User: The target is a phosphoribosyltransferase family protein from Maribacter.

Target sequence: MNDMKFDSIATLHPHSPISLALIDNSEKISHVDYVEKAFKHIGFPVLVSPDAGAYKTTHEIAEKLNADLVPSNKVRVDGAPVISIQGNVKGKQCLIVDDLADGGRTFKFLAEALKQQGAAEVHLYVTHAQFNYGFDELKETIDHVYCTNSYKDIDDDFVTQFKLEGL

Starting nanobody, numbered sequentially along the chain: EVQLVESGGGLVQPGGSLRLSCTASGMDVIYGRMGWYRQAPGNQRELAATIGGGYAKKYADSVKGRFTISRDKNTVYLQMNSLKPEDTAVYYCHLYERYSQTEGEEYWGQGTQVTVSS

All structures and binding effects discussed here are computed predictions, not measurements.

The first round makes I30→E + G53→A + A56→V in the nanobody. Is this variant predicted to bind more strongly than the starting sequence?

Expert: No, it is predicted to be weaker, so the start remains the parent sequence. Originally, I30 in CDR1 and G53 in CDR2 only graze target H41, while A56 in CDR2 rests against target H144. The variant has no reliable pose, so contacts cannot show which substitution is responsible.

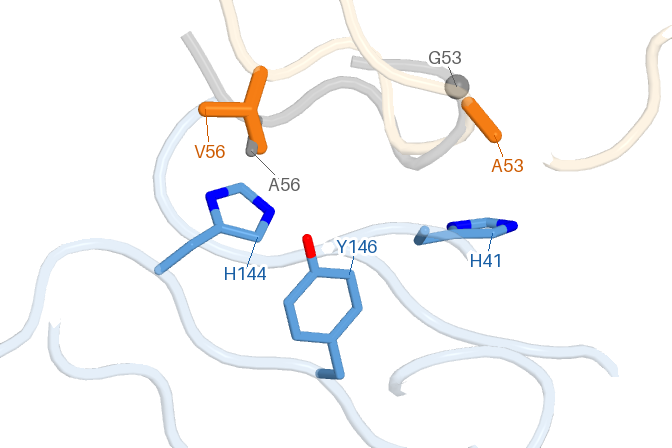
A56→V and G53→A near target H41, H144 and Y146, with old side chains gray, new ones orange and target residues blue. Only one of the repeated predictions is pictured each time, with dashes for its possible hydrogen bonds; the text follows the consensus of the predictions, so the two can differ.

User: Is predicted binding enhanced by I30→E + G53→A + K58→H?

Expert: Yes, enhanced, and this becomes the parent sequence. A53 now packs against target H41, plausibly because its methyl group reaches where glycine could not. Neither E30 nor H58, which replaces a CDR2 lysine brushing target E121, makes a lasting contact. Elsewhere, binder R33 hydrogen-bonds to the backbone of target I42, and binder Q101 gains packing on target A67 and a hydrogen bond to the D68 backbone. The substitutions share the credit.

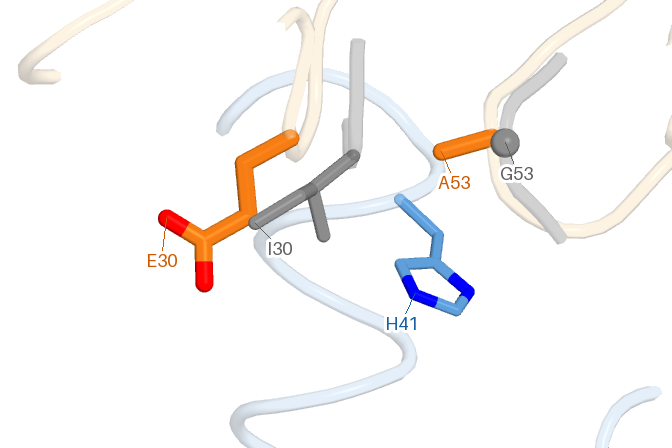
G53→A and I30→E, with target H41.

User: Weaker or stronger in the model: the binder with A56→V + E106→N?

Expert: Much weaker, and no dependable pose emerges. E106 in CDR3 has no steady contact in the parent sequence, whereas A56 lies against target H144. Both setbacks so far include V56, so its branched side chain may fit poorly in this pose, though it is not tested alone.

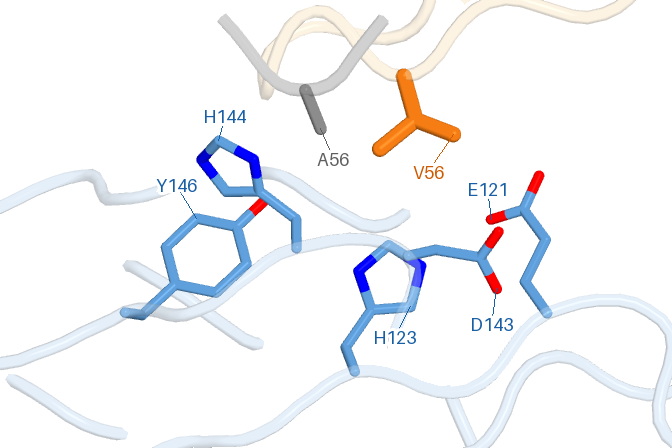
A56→V beside target E121, H123, D143, H144 and Y146.

User: What is the predicted verdict on G54→P + Y55→G?

Expert: Beneficial, and both are carried forward. In CDR2, the G54 backbone hydrogen-bonds to target H41 and T160. Proline gives up those bonds and packs against H41 and I42 on a target helix and H123 and H144 on its strands. G55 loses tyrosine's faint contact with target H144 and T160.

Binder A56 moves from target H144 to E121 and D143, binder H58 reaches target A120, and binder R33 releases target I42. A rigid ring followed by a flexible glycine may let the loop seat more snugly.

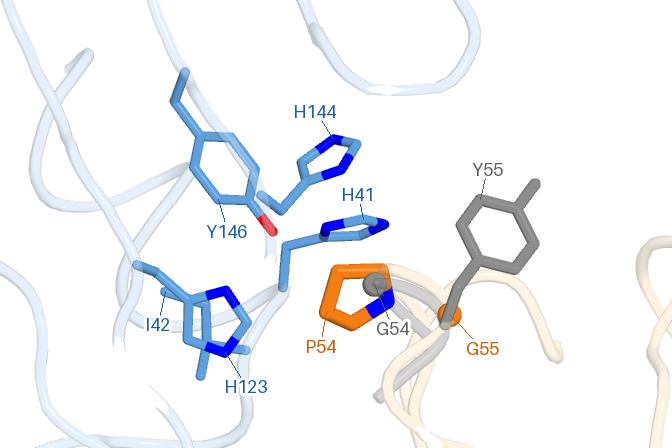
G54→P and Y55→G near target H41, I42, H123, H144 and Y146, with the old binder laid onto the new pose.

User: Is P54→H + S100→W expected to bind more strongly than the parent sequence?

Expert: No, far more weakly, and the model cannot place it with confidence. P54 is nestled among target H41, I42, H123 and H144, while S100 in CDR3 just brushes target F44. Either larger ring could crowd the interface.

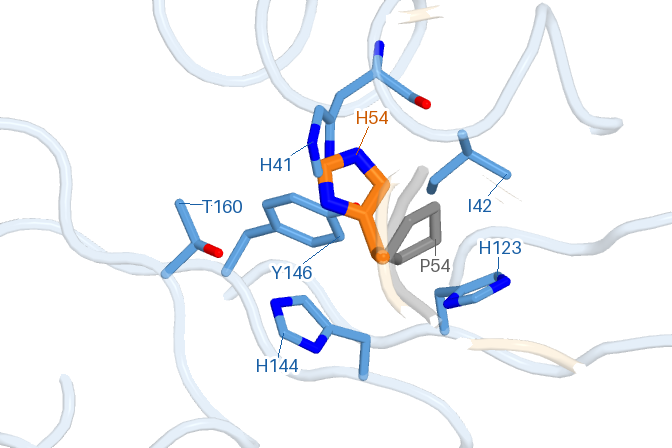
P54→H laid onto the earlier design's pose, with target H41, I42, H123, H144, Y146 and T160.

User: Does A53→G + P54→G enhance computed binding?

Expert: No, it diminishes it. G53 only skims target H41, and G54 trades proline's packing for the old backbone hydrogen bonds to target H41 and T160. Binder A56 returns to target H144, and H58 leaves target A120. Binder R33 regains its bond to target I42, and K57 forms a salt bridge with target D157. These polar contacts apparently do not replace the packing, and G55 alone does not preserve the newer arrangement.

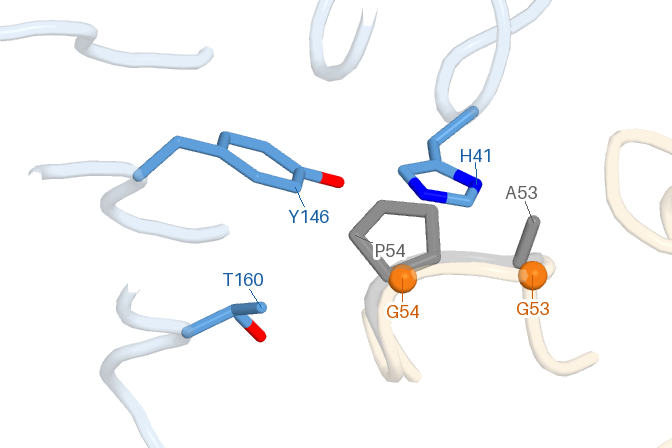
P54→G and A53→G near target H41, Y146 and T160, with the old binder laid onto the new pose.

User: With A53→S + S100→F, is the prediction weaker or stronger?

Expert: Far weaker, with no trustworthy pose. Serine puts a hydroxyl where alanine's methyl meets target H41, and phenylalanine adds bulk where serine lightly touches target F44. An aromatic residue at binder position 100 now features in two large setbacks, which makes it a suspect without clearing S53.

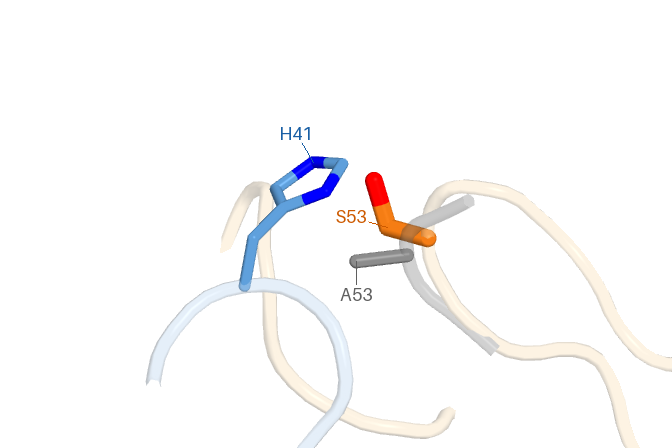
A53→S laid onto the earlier design's pose, with target H41.

User: And the modelled verdict on P54→Y + H58→Y?

Expert: Strongly detrimental, and the binder's placement becomes uncertain. In the parent sequence, P54 sits between the target's helix and strands, and H58 packs on target A120 and hydrogen-bonds to E121. Tyrosine may be too large for the first site or too long to keep the bond at the second.

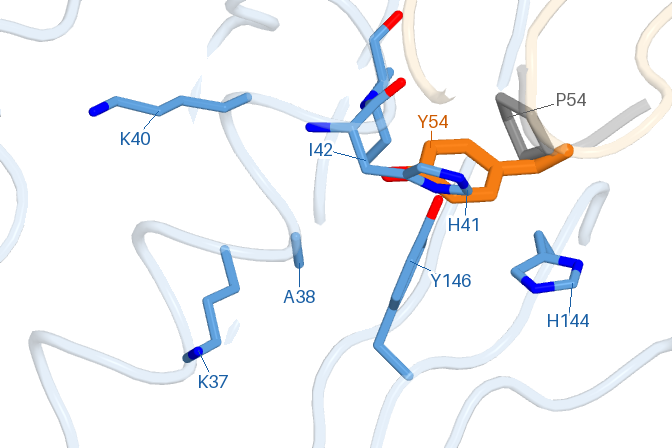
P54→Y laid onto the earlier design's pose, with target K37, A38, K40, H41, I42, H144 and Y146.

User: Does G32→A + G52→S + A56→V + Y96→E give a stronger predicted binder than the parent sequence?

Expert: Yes, stronger, and all four are kept. V56 packs on target E121 and D143, as alanine does, and S52 in CDR2 newly grazes E121. Positions 32 in CDR1 and 96 in CDR3 make no steady contact before or after. Binder P54 loses target I42 and H123, and H58 loses target A120, so the contacts do not explain the gain.

Valine is now tolerated, perhaps because position 56 has moved away from target H144. A substitution's effect can depend on the loop around it.

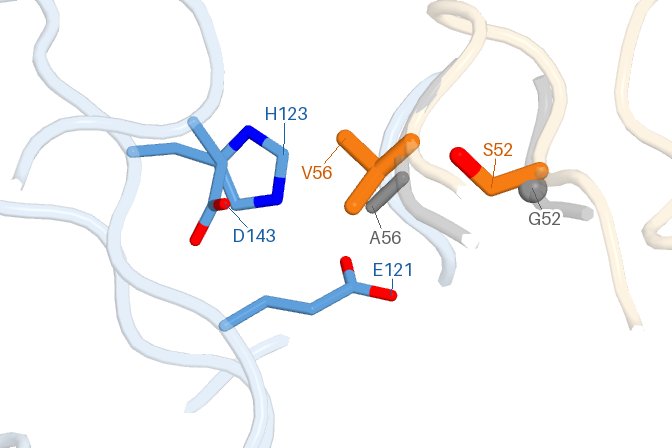
A56→V and G52→S, with target E121, H123 and D143.

User: Is modelled binding enhanced by R33→N + P54→N?

Expert: No, it is greatly diminished. In the parent sequence, R33 in CDR1 forms a salt bridge with target E121, but the shorter, neutral asparagine makes no lasting contact. N54 keeps proline's packing on target H41 and H144, adds Y146, and hydrogen-bonds to H123 and Y146. Binder Y31 gains target K40, while binder Q101 loses target F39, A67 and D68. The new bonds seem unable to offset the lost charge pair and loosened CDR3.

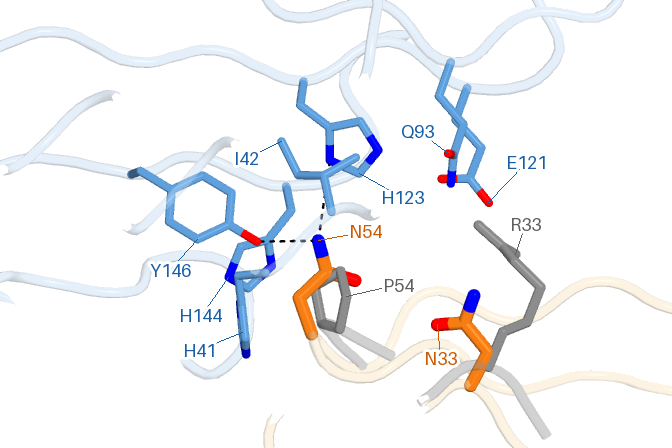
P54→N and R33→N, with target H41, I42, Q93, E121, H123, H144 and Y146.

User: Weaker or stronger, as computed: the binder with S52→F + R98→S?

Expert: Much weaker, with no convincing pose. S52 lies at the edge of target E121, where phenylalanine might not fit. R98 in CDR3 packs against target F44, and serine is probably too short to do the same. Either could account for the drop.

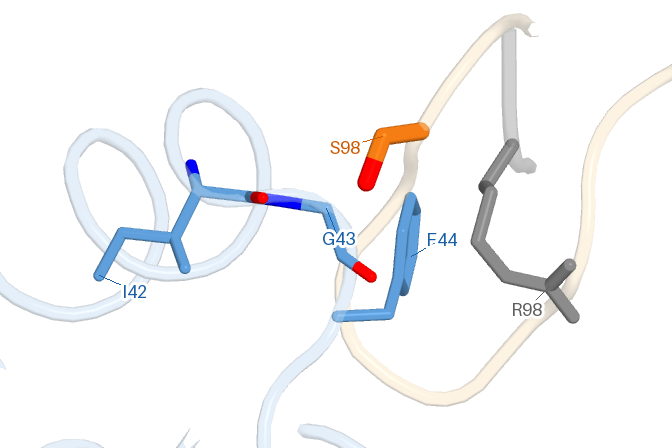
R98→S laid onto the earlier design's pose, with target I42, G43 and F44.

User: What verdict do the predictions give Y31→H + R33→I + S100→P?

Expert: Severely detrimental, and no pose is well defined. Y31 in CDR1 packs on target H41, R33 pairs with target E121, and S100 skims target F44. Isoleucine cannot form that salt bridge, histidine offers a smaller ring, and proline may distort CDR3. Their effects cannot be separated.

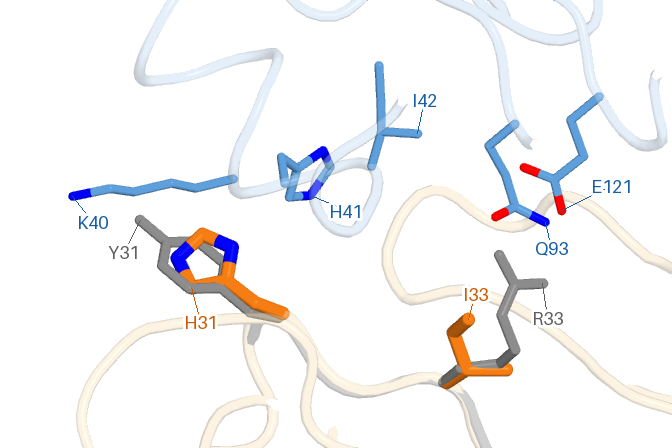
R33→I and Y31→H laid onto the earlier design's pose, with target K40, H41, I42, Q93 and E121.

User: Is R33→I + Q101→F predicted to be a stronger binder than the parent sequence?

Expert: No, far weaker, and it lacks a reliable placement. Besides removing the salt bridge to target E121, it replaces a well-connected CDR3 residue. Q101 packs against target F39, F44, A67 and D68 and hydrogen-bonds to the backbone of P45 and D68. Phenylalanine might suit the aromatic neighbors, but its side chain cannot make such bonds.

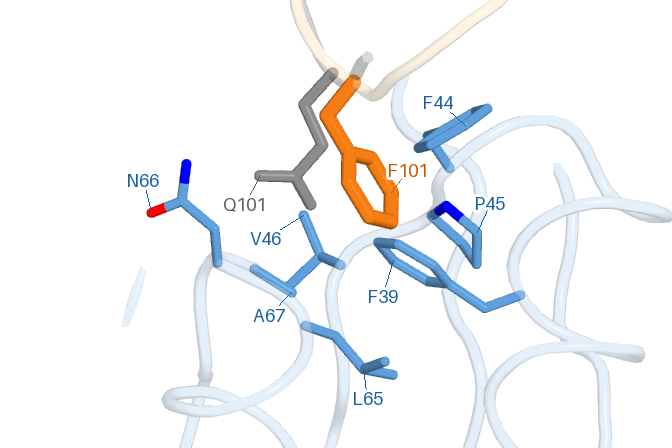
Q101→F laid onto the earlier design's pose, with target F39, F44, P45, V46, L65, N66 and A67.

User: Does P54→A + V56→I + E105→D + E106→H enhance expected binding?

Expert: No, it is sharply diminished, and the pose is unresolved. Alanine removes the ring that packs on target H41 and H144, and isoleucine adds bulk against target E121 and D143. Binder E105 and E106 in CDR3 have no steady contacts, so the CDR2 substitutions are likelier causes, though indirect effects are possible.

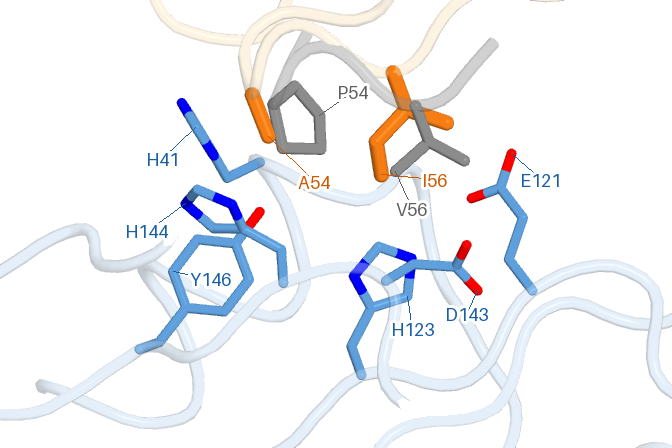
V56→I and P54→A, with target H41, E121, H123, D143, H144 and Y146.

User: Is the binder with E97→K + E106→N modelled as weaker or stronger?

Expert: Stronger, and it becomes the parent sequence. Neither CDR3 position steadily touches the target before or after, and the only addition is binder Y31 packing on target K40. Removing two negative charges and adding a positive one might alter the loop's shape or its attraction to acidic target residues, but the contacts leave the cause open.

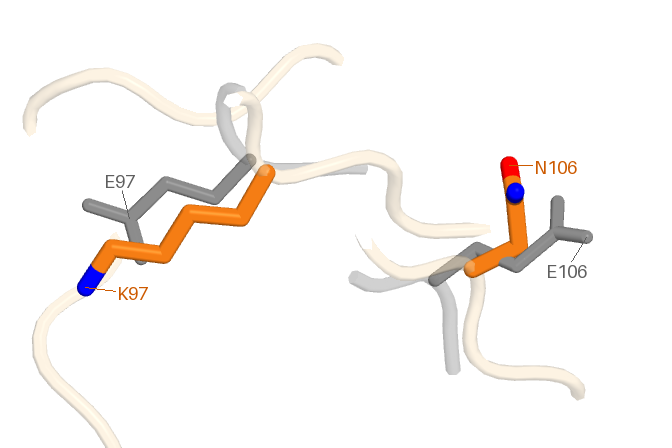
E97→K and E106→N, with no target residue close enough to be drawn.

User: What is the computed verdict on P54→A + V56→I + E105→D + N106→H?

Expert: Strongly detrimental, as the similar set is on the previous parent sequence, but here a pose can be examined. Instead of packing on target H41 and H144, A54 only brushes H41 and Y146. I56 keeps valine's contacts with target E121 and D143, positions 105 and 106 still make no steady contact, and binder R33 gains a bond to the target I42 backbone. Lost proline packing is the most visible explanation, though it is not isolated.

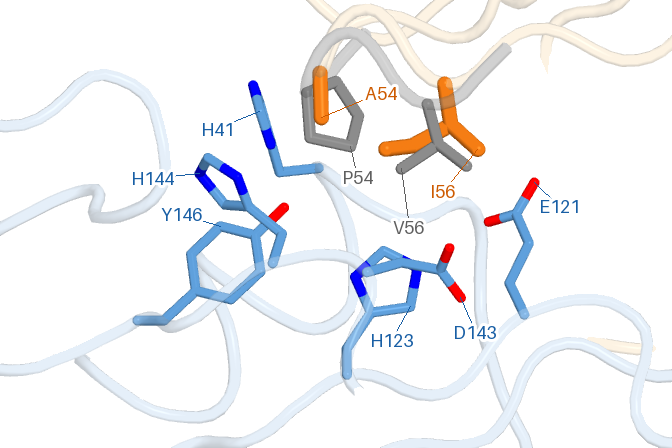
V56→I and P54→A beside target H41, E121, H123, D143, H144 and Y146.

User: Does R33→Y + R98→L make a stronger predicted binder than the parent sequence?

Expert: No, a much weaker one, without a credible pose. Tyrosine lacks the charge that pairs R33 with target E121, and leucine may not reproduce the way arginine's long side chain lies against target F44. The parent sequence stays unchanged.

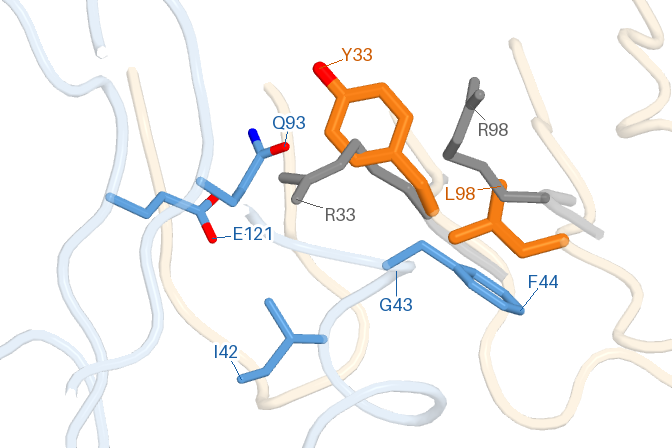
R33→Y and R98→L laid onto the earlier design's pose, with target I42, G43, F44, Q93 and E121.

User: Which design comes out best, and what does this target want from a binder?

Expert: The best carries I30→E + G32→A + G52→S + G53→A + G54→P + Y55→G + A56→V + K58→H + Y96→E + E97→K + E106→N. It is predicted to bind far better than the start, with a confidently modelled interface.

Final sequence: EVQLVESGGGLVQPGGSLRLSCTASGMDVEYARMGWYRQAPGNQRELAATISAPGVKHYADSVKGRFTISRDKNTVYLQMNSLKPEDTAVYYCHLEKRYSQTEGENYWGQGTQVTVSS

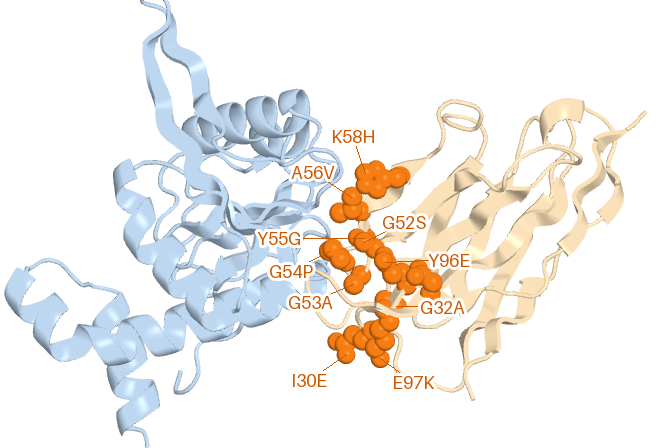
The whole final complex, with the target pale blue, the binder pale orange and side chains that differ from the start as orange spheres.

The predictions favor compact packing around target H41, supplied by alanine at binder position 53 and proline at 54, which also reaches target H144. The aromatic ring of binder Y31 covers target K40 and H41. At target E121, they favor positively charged R33 and hydrogen-bonding H58, with V56 packing against E121 and D143 once CDR2 has shifted. Around target F44, they favor the long side chain of R98 and the amide of Q101, which combines packing with bonds to the target's P45 and D68 backbone.

They argue against replacing binder R33, P54, R98 or Q101, putting bulky rings at 52, and putting an aromatic residue or proline at 100. Every round combines substitutions, so these preferences are inferences, best supported for R33 and P54, where varied replacements all accompany weaker predicted binding.